# Designing an antibody Fv against an AraC family transcriptional regulator

Target, an AraC family transcriptional regulator from the FCB group (possibly a single domain): MSSLHELVETFRQDLPSPDPAWPPMVQETVAYLHHHLFDPDFSVATLRDTLRLHDHNVSSVFAACLGSGIRAYVNRRRVEAAQMLLRQTTASITEVALAVGYANVSTFTQAFRRATGLTPTTYRQAQKK

Starting Fv: VH: QVQLQESGAELVRPGASVKLSCKASGYTFTDYDMNWVKQRPGQGLEWIGNIDPDDGYTNYNQKFKDKATLTVDKSSNTAYIQLSSPTSEDSAVYYCTRWDSEDRYWGQGTTLTVSA VL: DIQLTQSPALMSASPGEKVTMTCSASSSVNLFYWYQQKPRSSPKPWIYLASNLASGVPARFSGSGSGTSYSLTISSMEAEDAATYYCQQLSNSSVTFGGGTKLELK

Predicted structure:
Amino acid sequence: MSSLHELVETFRQDLPSPDPAWPPMVQETVAYLHHHLFDPDFSVATLRDTLRLHDHNVSSVFAACLGSGIRAYVNRRRVEAAQMLLRQTTASITEVALAVGYANVSTFTQAFRRATGLTPTTYRQAQKK
Amino acid sequence: QVQLQESGAELVRPGASVKLSCKASGYTFTDYDMNWVKQRPGQGLEWIGNIDPDDGYTNYNQKFKDKATLTVDKSSNTAYIQLSSPTSEDSAVYYCTRWDSEDRYWGQGTTLTVSA
Amino acid sequence: DIQLTQSPALMSASPGEKVTMTCSASSSVNLFYWYQQKPRSSPKPWIYLASNLASGVPARFSGSGSGTSYSLTISSMEAEDAATYYCQQLSNSSVTFGGGTKLELK
């Protein structure tokens, strides 16, 4: 069985490339997000600093292209990776949370329940059927 | 169903600061910017600015930078616009509006009247 | 700021006529929208991303254009289409609206 690190790296690498029809700023933002997806200290403020997007309407333009804000996008992708790990491994809920970039299980469980309607434990149990 | 419920009509004297509110429901408040738009009677639409409710980051139309202050209260899912030193030029309908890729949700508008 | 200029400012059409109004941008834009507004109502989303009809918009409406030149077309005017139409762009530097085209029933 591949390590959690190998599985999340493969997930990250398999994410779709930015749509070339999007504004260049959105394409660059998505590329940054995919590279930093699992960083536990990710913040939109750091993204703005790194990409020099101060005085830019980045969150609104991003939402117009992607359907939601930047933090919501990151949480959605992290939960998708967590669903994959819950299906493919027996790793603990804590190990899964850390692997997908959450600093603690409580934050992960809240994000996971918001996205899926289930706790991570219940989700894994439902997949065995 | 997304709803944006704005505060009621306001009548103020020139110079009396005013704060208008927009309460959001039916979606995750921190997932989308909140935009504010001004429309004077019989005139077109002007974008004032927006705020990211997650971290409070704002973008302003330069025209409104010294007039408007945008804030949020995440605990009540409410966005605010505060107008400093109102004049008759500030008499307008103020809309809050939230946008995604396909949908544009608008509040009902708040009429502000600035009269002597 | 990207300026949006709508033409004409005012127009009339009889039921059944084809209606075309335009919006030109001072520089190229990517994210472009149209709204319909009737008196004492908030603007209603009408066309998103230049050519896609918002939910509930009749099929007689269409949008086209790219870059600096955009248009809204009604293939056959109906009385309920009398309204003011606004174009809007969304960019990383600004959000701007056109001045509006008021469409009246003749």

The site centers on the target helix carrying Ser59 to Cys65. Around it lie the Asp55–Asn57 and Gly67–Gly69 loops, along with Pro23, Met25, Arg48 and Ala72. Numbering is sequential along each chain; antibody residues are marked VH or VL, and unmarked residues belong to the target.

Every structure and binding verdict here comes from computation, not experiment. Each mutant is built on the running best, initially the starting Fv, and compared with it.

## The central helix and its edges

The first mutant is VH D31R + Y57R. VH Asp31 makes a backbone hydrogen bond with Gly69 and rests on Ala72, while VH Tyr57 lies against Arg48 and bonds to the Asp55 backbone. The predicted effect is strongly negative. No reliable binding pose emerges, possibly because the added positive charge faces a surface that already carries arginines.

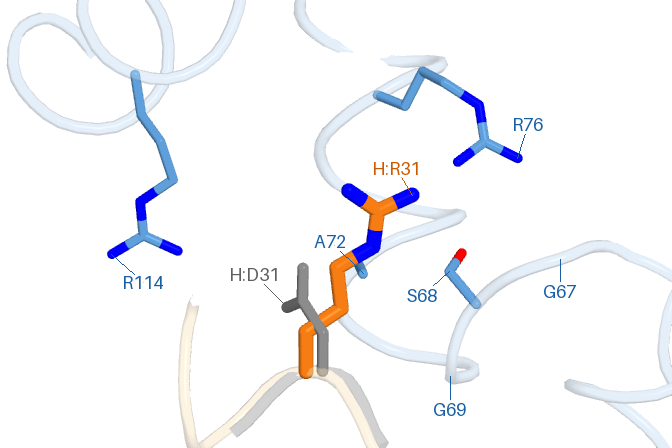
VH D31R, overlaid on the earlier pose near Gly69, Ala72 and Arg76, with the old side chain gray, the new one orange and target residues blue. These views use one predicted model apiece and draw its polar contacts as dashes; the text follows the consensus of the predictions, so the two can differ.

In VH S101K + VL S93R, VH Ser101 starts with a backbone hydrogen bond to Ala63 and packing against Ala64; VL Ser93 has no lasting contact. Predicted affinity is higher, and the pair enters the running best. VH Lys101 keeps the serine's contacts, while VL Arg93 reaches His56, packing and hydrogen bonding there. That reach may explain the gain, though neither mutation is tested alone.

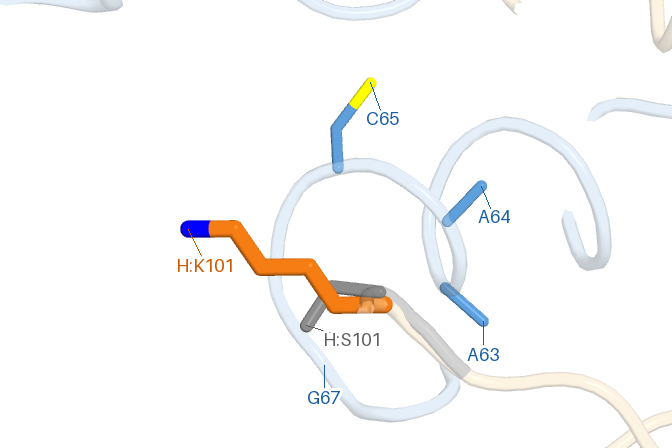
VH S101K beside Ala63, Ala64, Cys65 and Gly67.

VL Y33S replaces a tyrosine that only grazes Ala64. The mutant underperforms in silico. The serine makes no stable contact, and although VH Asp100 now meets Gly67, VH Tyr32 loses its bond to that residue and VL Arg93 leaves His56. The ring may support neighboring loops more than it grips the target.

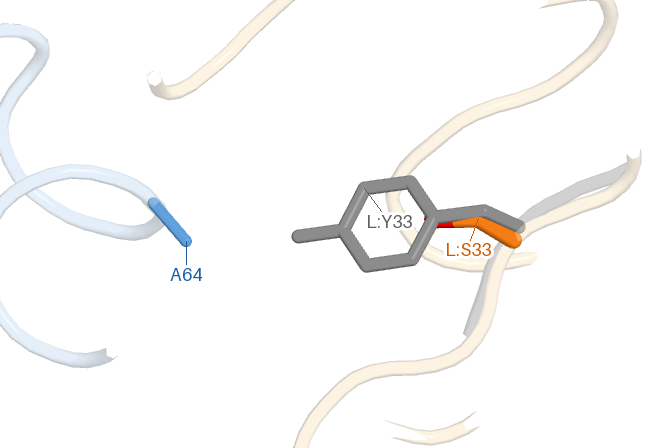
VL Y33S near Ala64.

VL L90G removes a side chain that sits against Ser60 and Val61. This is predicted to weaken binding greatly. Glycine scarcely reaches Val61, and hydrogen bonds from VL Ser91 to Asn57 and VL Arg93 to His56 disappear. The leucine probably both covers the helix and steadies CDR-L3.

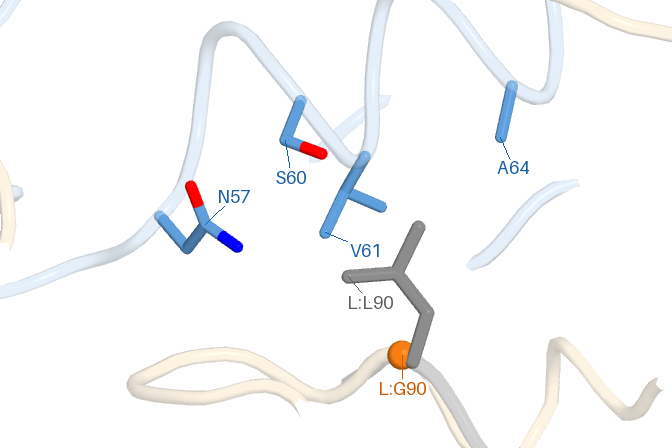
VL L90G with Asn57, Ser60, Val61 and Ala64.

## The VH loops along the helix

VH D52E + D54L alters two acids: VH Asp52 forms a salt bridge with Arg48, and VH Asp54 packs and pairs with Arg71. Predicted affinity is lower. VH Glu52 keeps its bridge and contacts Ser59, but VH Leu54 only packs against Arg71, and the VL Arg93 bond to His56 goes. Either the longer acid or the bulky leucine could fit this compact turn poorly.

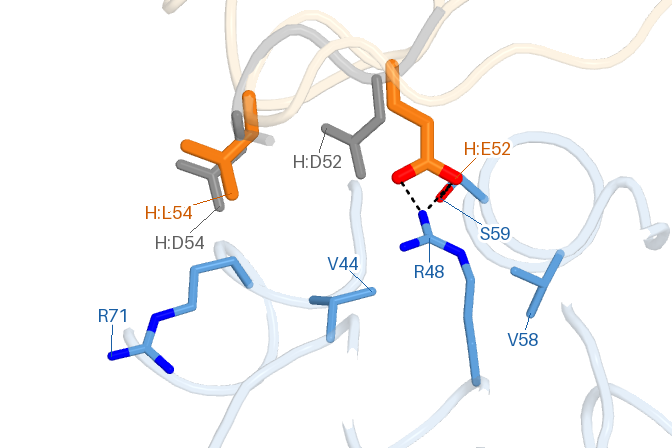
VH D52E + D54L near Arg48, Ser59 and Arg71.

In CDR-H3, VH D100L + K101I replaces an aspartate that brushes Ala63, Ala64 and Gly67 and a lysine that bonds to the Ala63 backbone and packs on Ala64. The pair is predicted to be highly deleterious. The model cannot place the Fv with confidence, so contacts offer no explanation; adjacent branched hydrophobic residues might distort the loop.

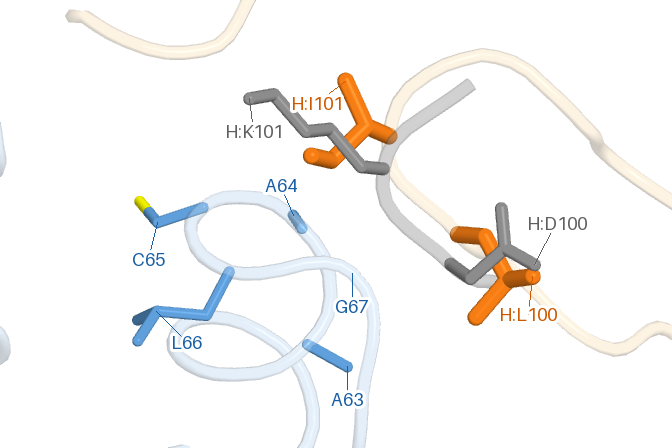
VH D100L + K101I beside Ala63, Ala64 and Gly67.

Next comes VH D33H + Y57F. VH Asp33 lies against Ser59 and Ser60, hydrogen bonding to the latter's side chain and backbone. VH Tyr57 contacts Arg48 and His54 and bonds to the Asp55 backbone. The mutant underperforms badly in silico. VH His33 retains only Ser59 packing, VH Phe57 packs without a hydrogen bond, and CDR-L3 loses bonds to His56 and Asn57. Lost polar anchoring is the likely cost, though its division between the mutations is unknown.

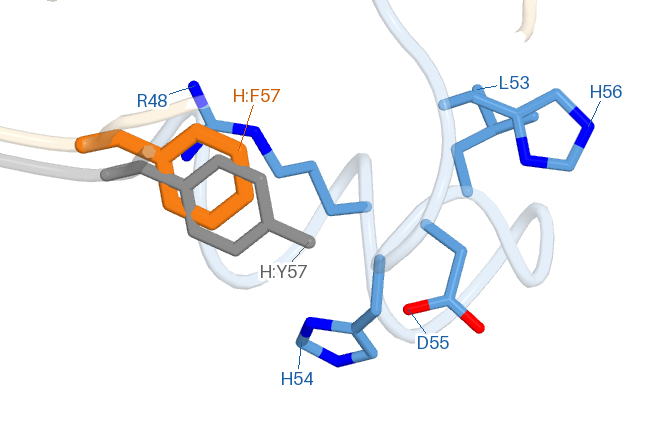
VH Y57F with Arg48, His54 and Asp55.

## The flank around Arg71 and Gly67

VH T30Q changes a threonine with no persistent target contact. It is predicted to be neutral and is not kept. Glutamine finds no partner either, suggesting that this side chain contributes little.

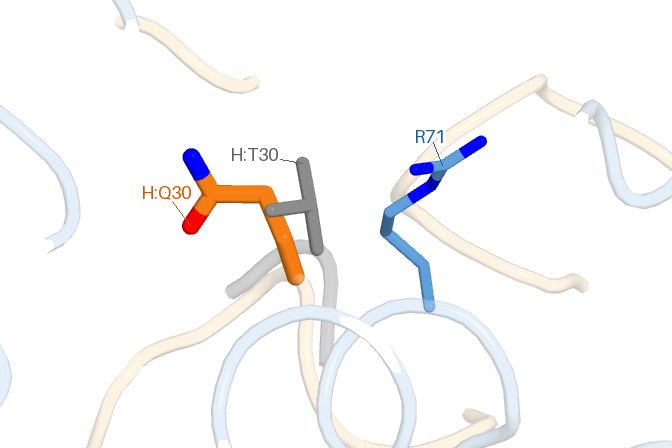
VH T30Q near Arg71.

VH T30R + VL L31F changes the same threonine along with a leucine that covers Pro23, Val61 and Cys65. Predicted affinity is about the same, so the running best stands. VL Phe31 adds Ala64 to those contacts, but VH Arg30 approaches the like charges of Arg71 and Arg114, and hydrogen bonds to Ser60 and His56 drop out. Gains and losses may cancel, or both may be small.

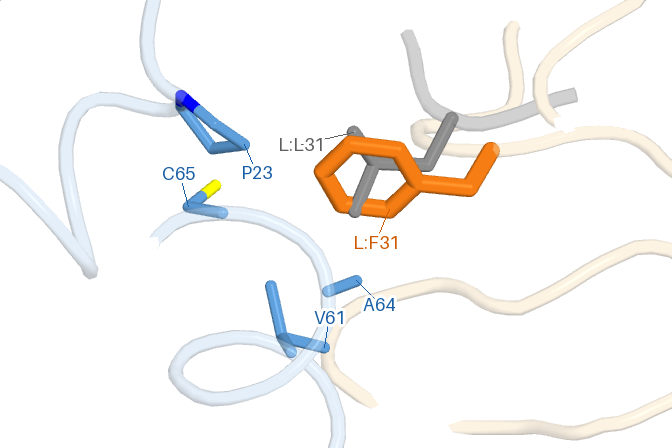
VL L31F against Pro23, Val61, Ala64 and Cys65.

VH D54G removes the aspartate that packs against Arg71 and forms a salt bridge with it. The predicted effect is positive, and the mutant becomes the running best. Glycine hardly touches Arg71, so its own contacts do not explain the gain. It may ease the CDR-H2 turn or relieve crowding among acids, leaving VH Asp55 to pair with Arg71.

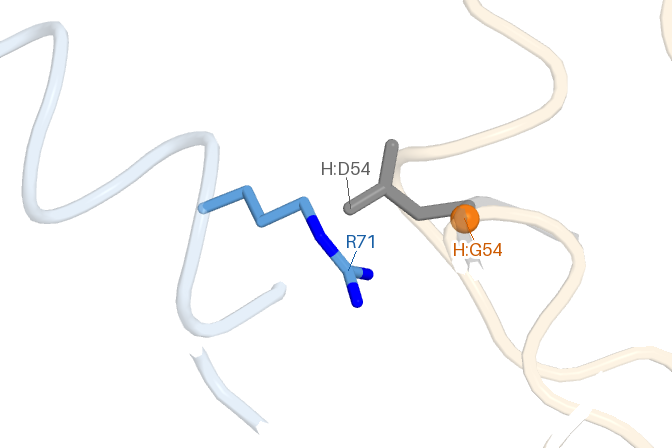
VH D54G beside Arg71.

VH Y32F takes the hydroxyl from a tyrosine that bonds to the Gly67 backbone and rests on Ser68. Predicted binding is essentially unchanged, and tyrosine stays. Phenylalanine packs against Ala63, Gly67 and Ser68, so the hydrogen bond appears dispensable.

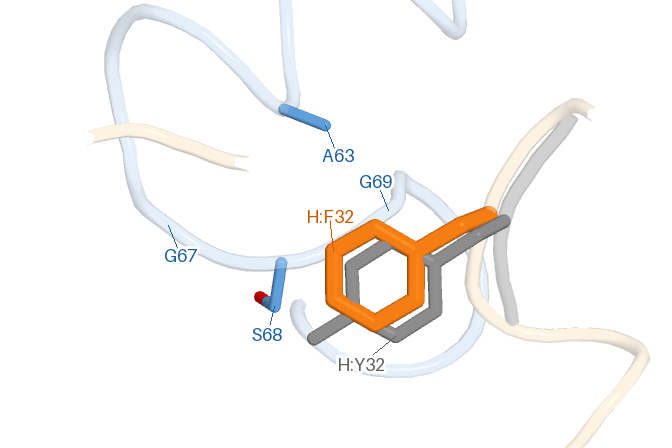
VH Y32F with Ala63, Gly67 and Ser68.

In VH G54V + Y57L, the glycine only skims Arg71, whereas the tyrosine packs on Arg48 and His54 and now bonds to the His54 backbone. Predicted affinity is far lower. VH Val54 gains nothing, and VH Leu57 keeps only Arg48. VH Asn59 picks up a bond to Asn57, but the VH Asp55 bridge to Arg71, the VH Asn50 bond to Ser60 and VH Asp31 packing on Ala72 are lost. A stiffer turn and the missing polar ring could both contribute.

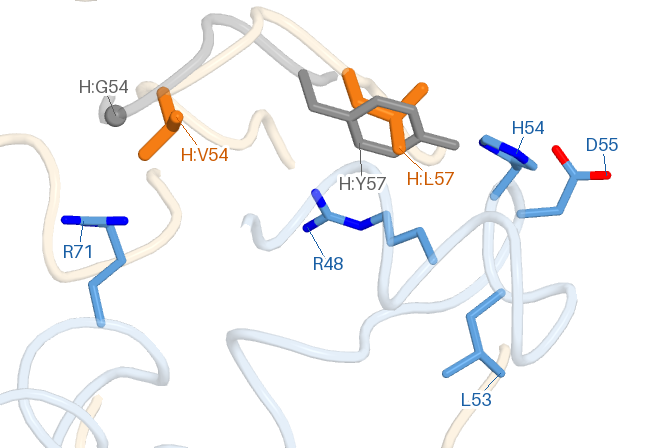
VH G54V + Y57L near Arg48, His54 and Arg71.

VH Y32T exchanges the tyrosine touching Gly67 and Ser68 for a much smaller residue. The predicted effect is neutral, leaving the running best in place. Threonine makes only glancing contact with Ala63 and Gly69, and VH Asp31 slips off Ala72. Even the ring, then, seems to contribute little.

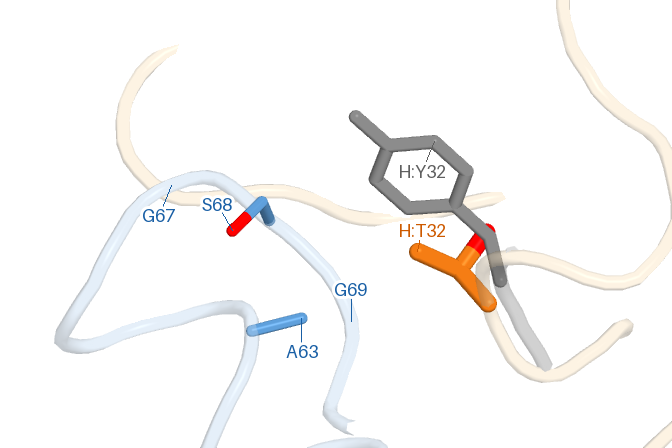
VH Y32T near Ala63, Gly67, Ser68 and Gly69.

## Across the site, from Arg48 to Ala72

VH D31E + Y57H involves the aspartate that contacts Gly69 and Ala72 and the tyrosine that lies on Arg48 and His54, bonding to the latter's backbone. The mutant outperforms the running best in silico and replaces it. VH Glu31 bonds to the Gly69 backbone and still covers Ala72; VH His57 preserves the tyrosine's contacts. Elsewhere, VL Arg93 gains a salt bridge with Asp55, while VH Asn50 loses its Ser60 bond. A subtle reseating may be responsible, but neither mutation can be credited alone.

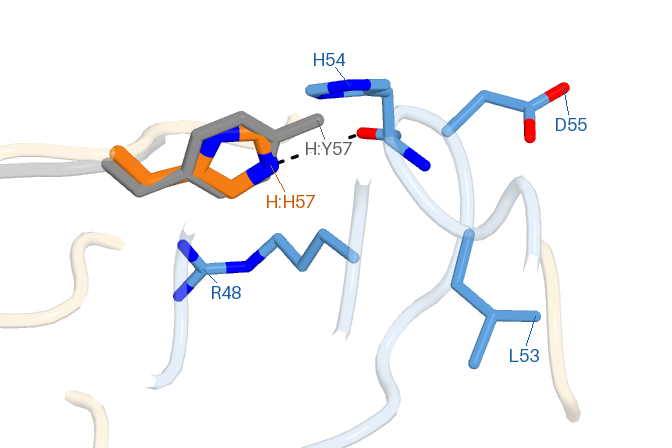
VH Y57H with Arg48, His54 and Asp55.

VH D52N + D100E changes an aspartate that now bridges both Arg48 and Arg71, and another that lightly touches Ala63, Ala64 and Gly67. The pair is predicted to weaken binding. VH Glu100 remains marginal, while VH Asn52 trades its salt bridges for a hydrogen bond to Ser59. VH Asp55 and VH Thr30 also lose their links to Arg71, despite contacts regained at Ser60 and Pro23. The missing charge is the likelier cause, though it is not isolated.

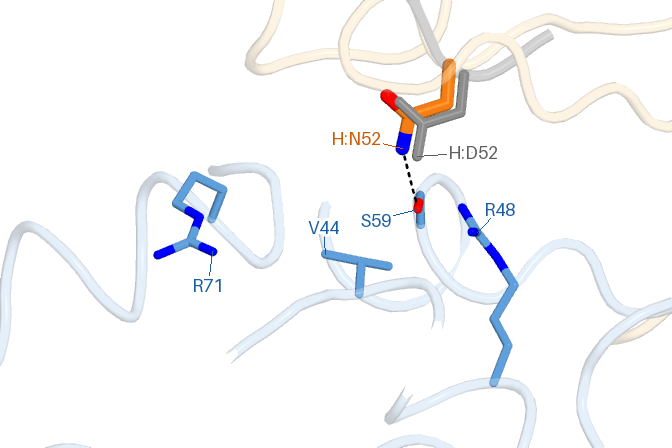
VH D52N among Val44, Arg48, Ser59 and Arg71.

VH Y32R + VL L31E puts charges in place of a tyrosine resting on Ala63 and Ser68 and a leucine resting on Val61 and Cys65. The predicted effect is strongly negative. VH Arg32 bonds to the Gly67 backbone and packs on Ser68, while VL Glu31 abandons the leucine's partners for Ala64. Given the earlier tolerance at VH 32, an acid on the nonpolar patch is the main suspect, although the arginine may also cost something.

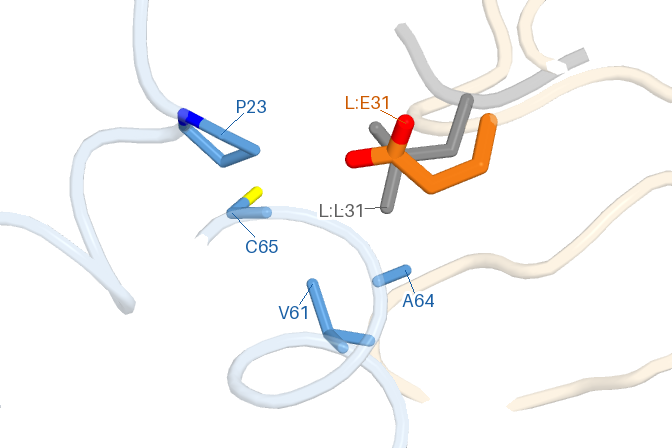
VL L31E with Pro23, Val61, Ala64 and Cys65.

VH H57F replaces the histidine that packs against Arg48 and His54 and bonds to the His54 backbone. On its own, it is predicted to be deleterious. Phenylalanine keeps the packing but cannot make the hydrogen bond, which suggests that this position needs a polar group as well as a ring.

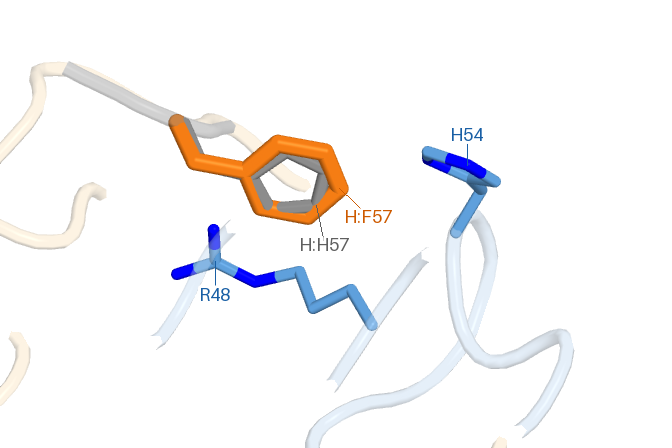
VH H57F beside Arg48 and His54.

## The assembled interface

The overall best carries VH D31E + D54G + Y57H + S101K and VL S93R. It far outperforms the starting Fv in silico, with a confidently modelled interface.

Final Fv: VH: QVQLQESGAELVRPGASVKLSCKASGYTFTEYDMNWVKQRPGQGLEWIGNIDPGDGHTNYNQKFKDKATLTVDKSSNTAYIQLSSPTSEDSAVYYCTRWDKEDRYWGQGTTLTVSA VL: DIQLTQSPALMSASPGEKVTMTCSASSSVNLFYWYQQKPRSSPKPWIYLASNLASGVPARFSGSGSGTSYSLTISSMEAEDAATYYCQQLSNRSVTFGGGTKLELK

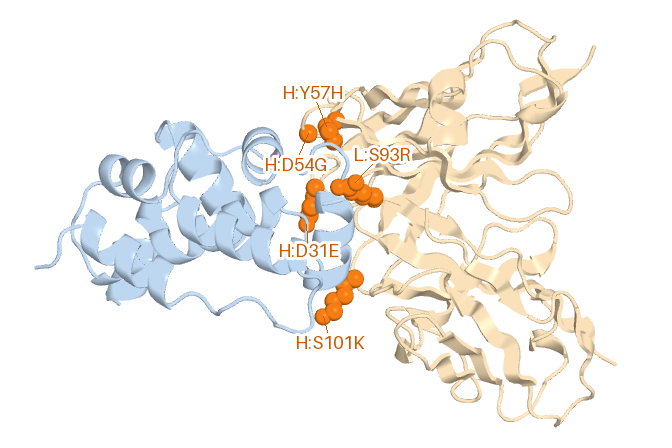
The final complex, with the target pale blue, the Fv pale orange and side chains that differ from the start shown as orange spheres.

## What the target wants

Facing Arg48 and Arg71, the predictions favor aspartates at VH 52 and VH 55, with glycine at VH 54. VH 57 does best with a ring that can hydrogen bond to the target backbone, such as histidine or tyrosine. VH Asp33 supplies the polar anchor at Ser60.

The nonpolar surface around Val61 favors hydrophobic cover from VL Leu90 and VL Leu31, with VL Tyr33 as likely support. VL Ser91 and VL Asn92 hold Asn57 through their backbones, and VL Arg93 reaches Asp55 and His56. The favored design also has VH Glu31 at Gly69 and VH Lys101 at Ala63, though each arrived with a partner mutation. VH 30 and VH 32 appear comparatively permissive.

The predictions argue against stripping the side chains of VL 33 or VL 90, or putting a purely nonpolar residue at VH 57. Evidence from paired mutations also cautions against arginines at VH 31 and VH 57, histidine at VH 33, a neutral VH 52, bulk at VH 54, hydrophobic replacements at VH 100 and VH 101, and an acid at VL 31.